# Editing an antibody against a DUF721 protein

The target is a DUF721 domain-containing protein from a Bacteroidales bacterium, possibly just one domain of it.

Target sequence: MSRHNIKSLGDAINEFIHEHKLEEKIYEVKIIDEWKKIMGHNVSILTQSITLKNGKLTITLKSSVLRNELQMSKQRVITIINSYLGQSVVKDIIFK

Its site is mostly helical, mixing charged and hydrophobic side chains. The binder is an antibody Fv.

Starting design: VH: EVKLEESGGGLVQPGGSMKLSCAASGFDLSIFIFDWVRQSPEKGLEWVAEIDRPFIGAAIHYAESVKGRFTVSRDDSKSSVYLQMNSLRAEDTGIYYCSGNGFKYWGQGTLVTVSA VL: QVVLTQSPGIMSASPGEKVTITCSASSSVSYIYWFQQKPGTSPKLWIYSTSNLASGVPARFRGSGSGTSYSLTISRMEAEDAATYYCQQDDGSTWTFGGGTKLEIK

Predicted starting complex, target first:
Amino acid sequence: MSRHNIKSLGDAINEFIHEHKLEEKIYEVKIIDEWKKIMGHNVSILTQSITLKNGKLTITLKSSVLRNELQMSKQRVITIINSYLGQSVVKDIIFK
Amino acid sequence: EVKLEESGGGLVQPGGSMKLSCAASGFDLSIFIFDWVRQSPEKGLEWVAEIDRPFIGAAIHYAESVKGRFTVSRDDSKSSVYLQMNSLRAEDTGIYYCSGNGFKYWGQGTLVTVSA
Amino acid sequence: QVVLTQSPGIMSASPGEKVTITCSASSSVSYIYWFQQKPGTSPKLWIYSTSNLASGVPARFRGSGSGTSYSLTISRMEAEDAATYYCQQDDGSTWTFGGGTKLEIK
Repeated sequence: MSRHNIKSLGDAINEFIHEHKLEEKIYEVKIIDEWKKIMGHNVSILTQSITLKNGKLTITLKSSVLRNELQMSKQRVITIINSYLGQSVVKDIIFK
Repeated sequence: EVKLEESGGGLVQPGGSMKLSCAASGFDLSIFIFDWVRQSPEKGLEWVAEIDRPFIGAAIHYAESVKGRFTVSRDDSKSSVYLQMNSLRAEDTGIYYCSGNGFKYWGQGTLVTVSA
Repeated sequence: QVVLTQSPGIMSASPGEKVTITCSASSSVSYIYWFQQKPGTSPKLWIYSTSNLASGVPARFRGSGSGTSYSLTISRMEAEDAATYYCQQDDGSTWTFGGGTKLEIK
């Protein structure tokens, strides 16, 4: 049996991880660039930073009142973002 | 499938009033920002008003040309957005579109004609 | 308040020609969006955040620019590209559209 036609399981796993990390970075940039259209003007001006890692979106906010409001509606915020993206990219959100 | 359908347009005299409705279906509309955009041959597309979601404050913004005359509102339980237009002027004539989710979804528009 | 000026207002192009439509802002802006509209239909989001094609937009389209000068380019005109194109930008708590460019096929 020739070995040159068999991709190792380790190679297949590494290719998947690399492709997933590239796709996730693309969606992170899209969320940042489209943030006002996604969450509206008032949320956008109160947002300090946004990062996406392993399906977890970290949103740093300037207002504790807004942070508490969005925290109480976390699942709705997840739905808003994923609906805008057309993909189930965000699995969870951390508000800081 | 998200669908938006405007209604309530027609002929009205200057100084008159009219209320437009935008009926929405196919998604939970409590998660959408809604905008009204109008179109005329002279000015092309012109943004009119925006209303955000109730759970994050329902912020409302208007174009300067319509402030004090137009009122946007939403009733998520009826899956509807409204534009109350008062003190109408000839320059308000145009096709009025309802647009949702950051201008990703558009209705077919409703014609408003303001003419003496 | 930012004013968007599109140029030209009307133009024609033959199939296969390169087309460039410009959008000039009266002051510096961060992003420009483009919408395509065909007669009798609603506008469609075409290019978002200056340079990203919306879903389903042919790869022959390109958005570019920064500061006050932005453009939409079609590398090779096709008959289906005949439409009116509008630029849009974020103007603080409001939105602004350009006056439109009507692109016709020869």

H: and L: mark the antibody's heavy and light chains, numbered sequentially; unprefixed residues are the target's. Every structure and binding change here is a computational prediction, not an observation. Each trial edits the template, the best design so far.

## Trial 1: H:I31->L + L:W95->E

H:I31 rests against R76 and I80, and L:W95 against K36 and K37. What happens with a reshaped hydrophobe and an acid?

Prediction: The modelled interface improves greatly, making this the template. Leucine keeps both partners, glutamate only grazes K37, and H:F32 reaches S83. Negative charge may suit the lysines, though neither edit is tested alone.

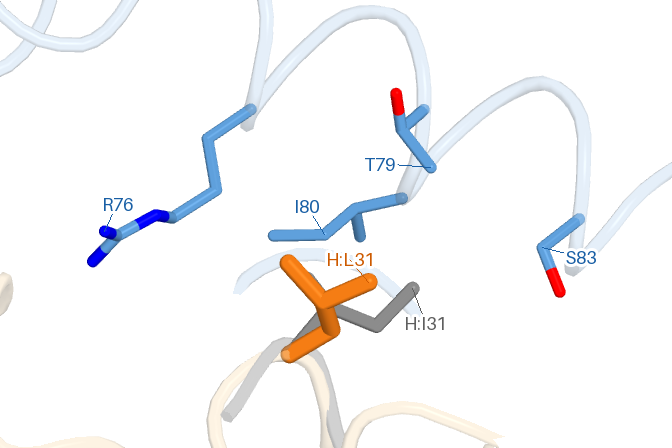
H:I31->L near R76 and I80, with the old side chain gray, the new orange and target residues blue. Throughout, dashed lines are the polar contacts of just the one model drawn; the text counts only contacts that most of the models share.

## Trial 2: H:F55->N + H:K104->M + L:D90->Q

H:F55 lies against S73, R76 and I80, H:K104 hydrogen-bonds to Y84's backbone, and L:D90 forms a salt bridge with K37. How do uncharged, nonaromatic replacements fare?

Prediction: The modelled interface deteriorates sharply, leaving no reliable pose. Removing the ring and salt bridge together plausibly costs too much.

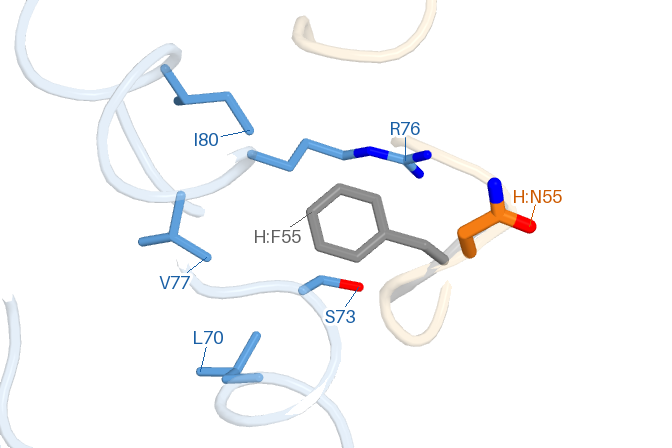
H:F55->N overlaid on the template's pose, near S73, R76 and I80.

## Trial 3: H:R53->W + H:N101->Y + L:Y31->N

H:R53 hydrogen-bonds to the I38 and M39 backbone, H:N101 brushes S83 and Y84, and L:Y31 hydrogen-bonds to D33. What does redistributing the aromatic rings do?

Prediction: A large deterioration follows in the model. The new tyrosine bonds to the S83 and Y84 backbone, but asparagine scarcely reaches D33. Tryptophan covers M39 and I80 without arginine's backbone bonds, a possible cause.

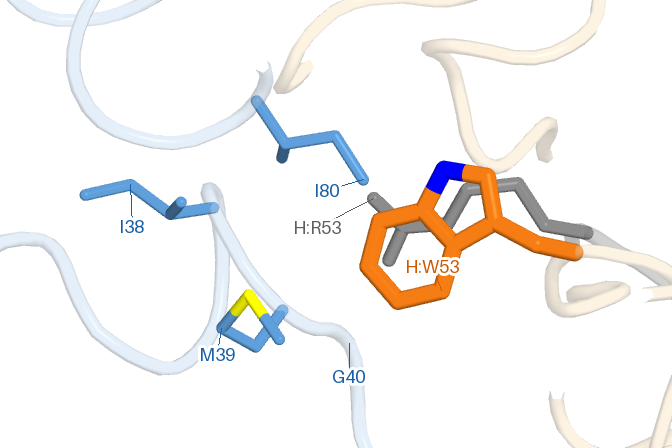
H:R53->W beside I38, M39 and I80.

## Trial 4: H:F32->W + H:G102->L + H:K104->G + L:Y31->P

H:F32 meets S83, H:G102 skims K37 and Y84, H:K104 holds Y84, and L:Y31 holds D33. How does the binder take these changes in size and flexibility?

Prediction: The modelled interface deteriorates severely, and its pose is uncertain. Replacing glycine and introducing proline could distort the loops.

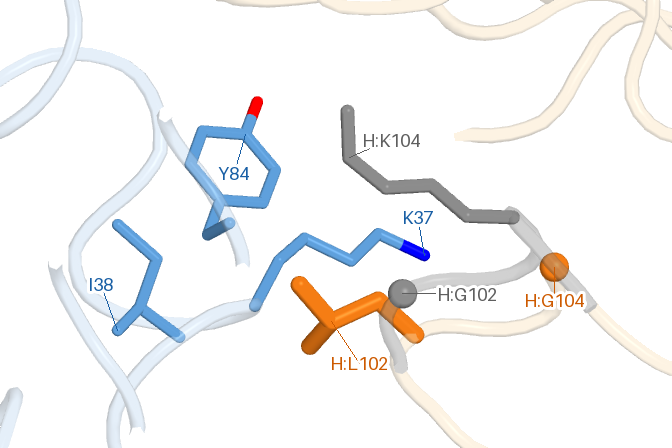
H:G102->L + H:K104->G near K37 and Y84.

## Trial 5: H:R53->Y + L:S93->P + L:E95->Y

H:R53 bonds to the I38 and M39 backbone, L:S93 touches H41, and L:E95 grazes K37. What do two tyrosines and a proline bring?

Prediction: The modelled interface improves, and this becomes the template. H:Y53 keeps the I38 bond while covering M39 and I80, a combination that probably suits this hydrophobic patch with exposed backbone. Proline retains H41 and L:Y95 leans on K36, so credit may be shared.

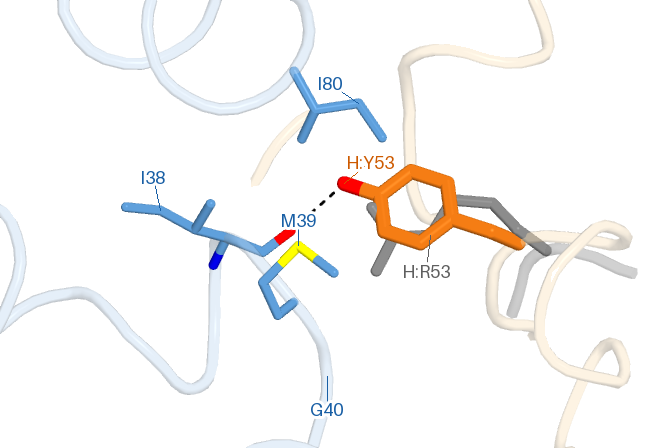
H:R53->Y with I38, M39 and I80.

## Trial 6: H:F32->Y + L:D90->S

H:F32 now only brushes S83, while L:D90 bridges to K37 and bonds through its backbone to K36. What follows from adding hydroxyls and removing a charge?

Prediction: The modelled interface holds level, so the template stays. Tyrosine hydrogen-bonds to S83; serine keeps the backbone bond but loses the salt bridge. Gain and loss may cancel.

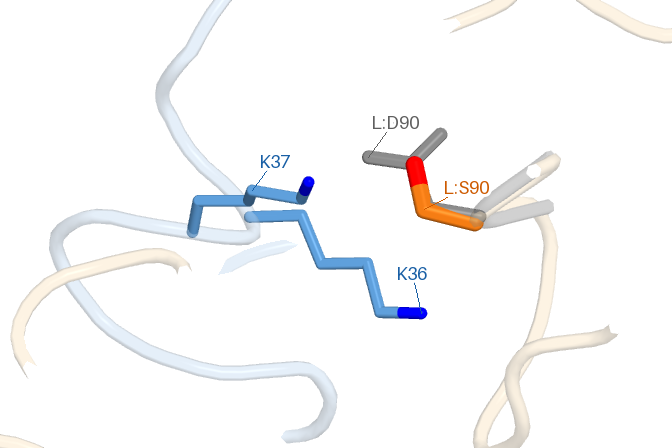
L:D90->S beside K36 and K37.

## Trial 7: H:I56->L + H:N101->K + L:D91->S

H:I56 lightly touches M39, V43, E69 and L70, H:N101 rests on Y84, and L:D91 skims K36. Do these peripheral positions matter?

Prediction: Little changes in the model, and the template stands. Leucine settles against E69 and L70, lysine against Y84, and serine still skims K36. H:K104 leaves Y84, perhaps offsetting the added packing.

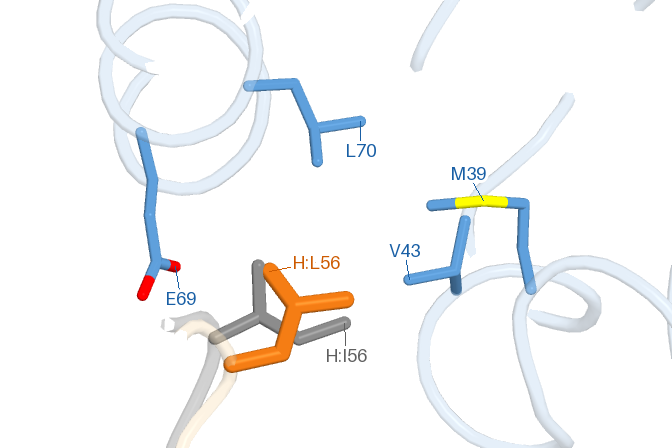
H:I56->L near E69 and L70.

## Trial 8: H:G102->D + L:Y31->F + L:T94->E

H:G102 sits near K37 and Y84, L:Y31 bonds to D33, and L:T94's backbone bonds to K36. What about two acids near the lysines, and one hydroxyl fewer?

Prediction: The modelled interface deteriorates heavily, with no dependable pose. As in trial 4, H:G102 may lack room for a side chain, though both trials also change L:Y31.

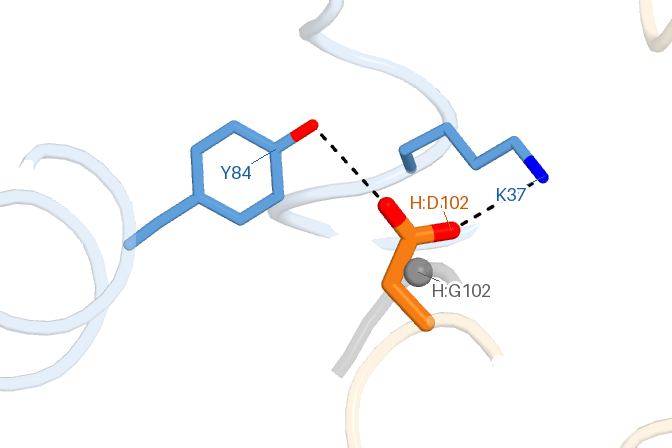
H:G102->D near K37 and Y84.

## Trial 9: H:D52->E + L:Y31->L + L:D91->N + L:Y95->D

H:D52 grazes G40 and H41, L:Y31 bonds to D33, L:D91 skims K36, and L:Y95 leans on it. What comes of rearranging the acids and trading away two rings?

Prediction: The modelled interface is essentially unchanged, as is the template. The longer glutamate reaches H41's backbone, L:D95 bridges to K36, and L:N91 has no steady contact. Leucine still packs against D33, suggesting that tyrosine's hydrogen bond is replaceable.

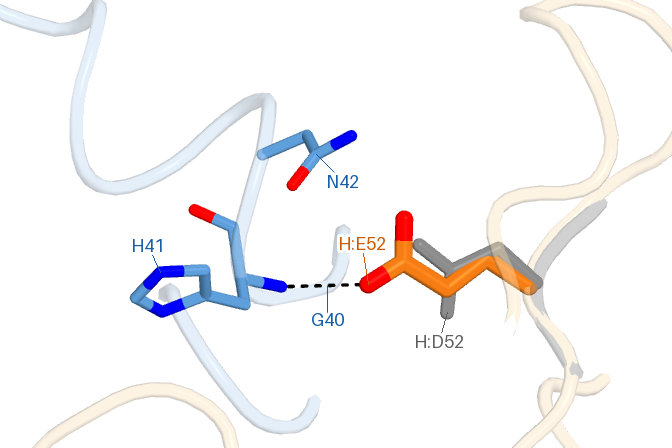
H:D52->E beside G40 and H41.

## Trial 10: H:Y53->L + H:F55->W + L:Y48->S

H:Y53 engages I38, M39 and I80, H:F55 spans S73, R76, V77 and I80, and L:Y48 touches E34. How does shifting bulk among them work out?

Prediction: The modelled interface deteriorates. Tryptophan adds L70 and serine hydrogen-bonds to E34, but leucine cannot bond to I38. As in trial 3, packing alone seems insufficient at that position.

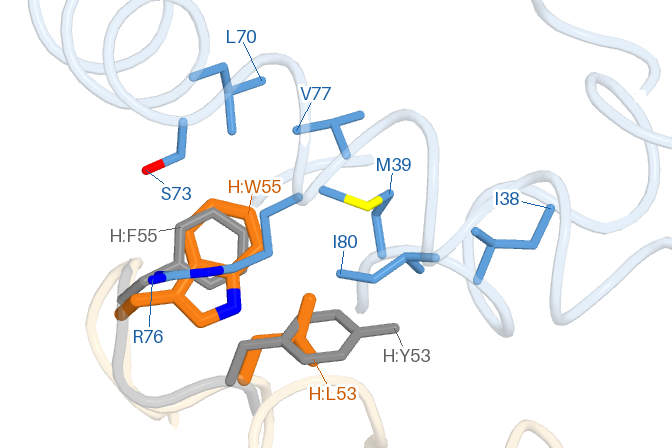
H:Y53->L + H:F55->W near I38, M39, L70 and I80.

## Trial 11: H:D52->N + H:F103->T + L:Y48->D + L:Y95->V

H:D52 grazes G40 and H41, while H:F103, L:Y48 and L:Y95 lie against K37, E34 and K36 respectively. What if all three rings go, along with a shift of charge?

Prediction: The model shows a steep deterioration. Asparagine bonds to M39's backbone and threonine to K37, but valine hardly reaches K36. L:D48 probably repels nearby E34, which also loses L:Y33.

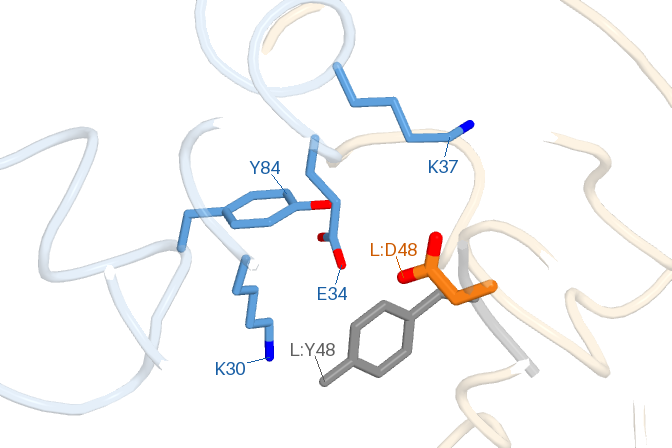
L:Y48->D near K30, E34 and K37.

## Trial 12: H:F32->M + H:K104->V + L:Y31->D + L:Y33->P

H:F32 brushes S83, H:K104 holds Y84, and L:Y31 and L:Y33 hydrogen-bond to D33 and E34. What do smaller side chains achieve?

Prediction: Here the modelled interface deteriorates. None of the replacements makes firm contact, and the L:D90 salt bridge disappears. Losing both tyrosines' bonds and placing an acid near D33 are likely costs.

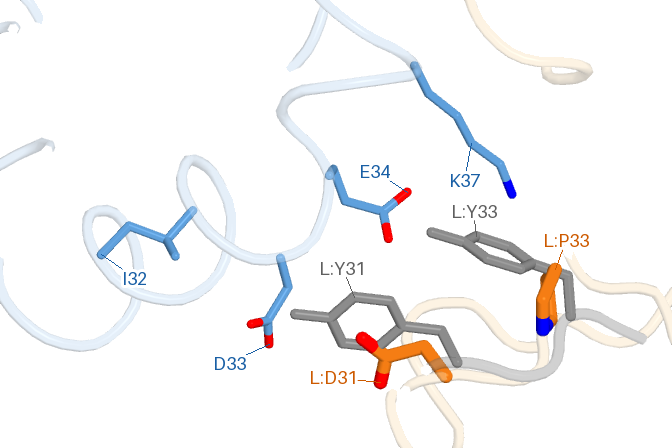
L:Y31->D + L:Y33->P beside D33, E34 and K37.

## Trial 13: H:L31->T + H:N101->I

H:L31 covers T79 and I80, and H:N101 rests on Y84. How do beta-branched residues fit?

Prediction: The result is a deterioration of the modelled interface. Isoleucine keeps Y84, but threonine retains only I80, and H:S30 loses a bond to R76. The shorter, more polar threonine may cover this helix less well.

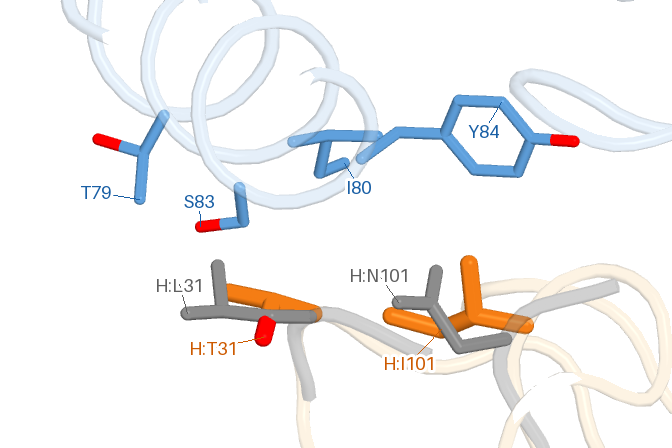
H:L31->T + H:N101->I near T79, I80 and Y84.

## Trial 14: H:F32->Y + H:N101->K + L:Y31->L + L:I32->M

H:F32 brushes S83, H:N101 rests on Y84, L:Y31 bonds to D33, and L:I32 has no steady contact. What happens when three familiar edits join a new one?

Prediction: The modelled interface improves, giving a new template. H:Y32 hydrogen-bonds to S83, and H:K101 bonds to its backbone while resting on Y84, which H:K104 releases. Leucine stays against D33; methionine has no steady contact. Gripping S83 from both loops probably helps, though no edit is isolated.

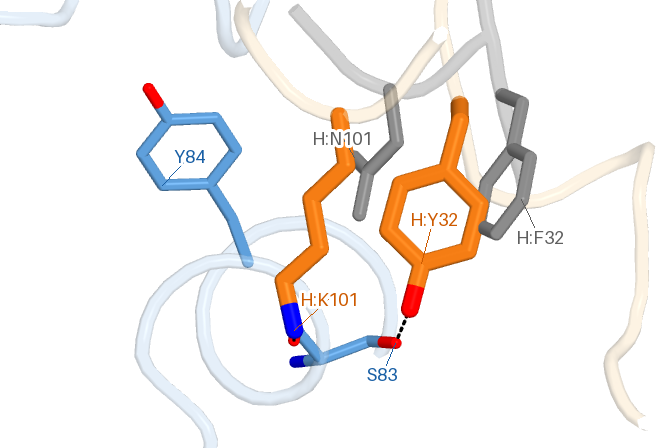
H:F32->Y + H:N101->K with S83 and Y84.

## Trial 15: H:I33->P + H:F55->Y + L:S49->K + L:G92->Y

H:I33 touches M39, H:F55 spans S73 to I80, L:S49 bonds to E34, and L:G92's backbone bonds to K36 and H41. What do a proline and three larger residues do?

Prediction: The modelled interface deteriorates markedly, and no trustworthy pose emerges. Crowding at the glycine or strain from proline is plausible, but no contacts are available to decide.

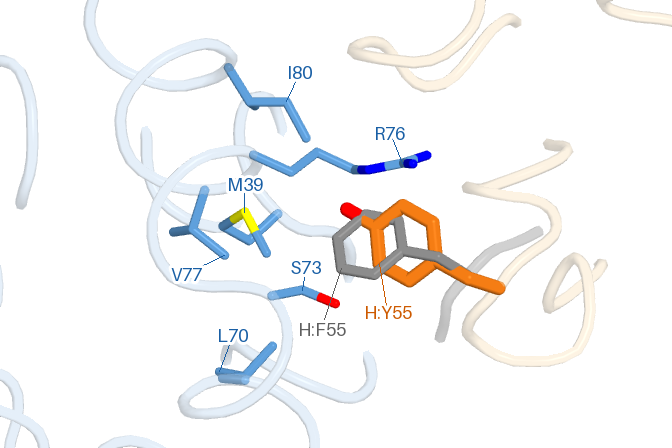
H:F55->Y overlaid on the template's pose, near S73, R76, V77 and I80.

## What this target wants

The best design comes from trial 14 and carries H:I31->L + H:F32->Y + H:R53->Y + H:N101->K + L:Y31->L + L:I32->M + L:S93->P + L:W95->Y. Its modelled interface is confidently placed and greatly improved over the start.

Final design: VH: EVKLEESGGGLVQPGGSMKLSCAASGFDLSLYIFDWVRQSPEKGLEWVAEIDYPFIGAAIHYAESVKGRFTVSRDDSKSSVYLQMNSLRAEDTGIYYCSGKGFKYWGQGTLVTVSA VL: QVVLTQSPGIMSASPGEKVTITCSASSSVSLMYWFQQKPGTSPKLWIYSTSNLASGVPARFRGSGSGTSYSLTISRMEAEDAATYYCQQDDGPTYTFGGGTKLEIK

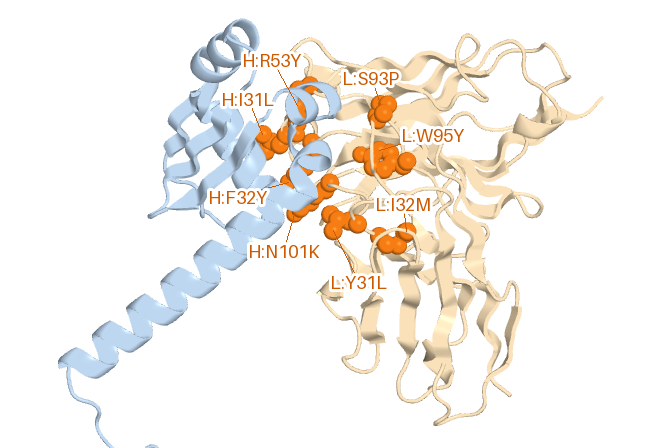
The final complex, with the target pale blue, the binder pale orange and changed side chains as orange spheres.

On the heavy chain, the predictions favor hydrophobic cover of M39, T79 and I80 by H:L31, H:I33 and H:F55. They favor H:Y53, which both packs and bonds to backbone, and hydrogen-bond donors at H:Y32 and H:K101 for S83.

On the light chain, they favor hydroxyls at L:Y33 and L:S49 for E34, an acid at L:D90 for K37, and backbone bonds to K36. Leucine suffices against D33, and L:Y95 packs against K36, although acids are also tolerated in its place.

Since edits always come in groups, the cautions are inferences: avoid acids facing D33 or E34, and avoid replacing H:F55, H:G102 or L:G92. A new hydrogen bond does not guarantee better predicted binding, especially when established contacts are lost.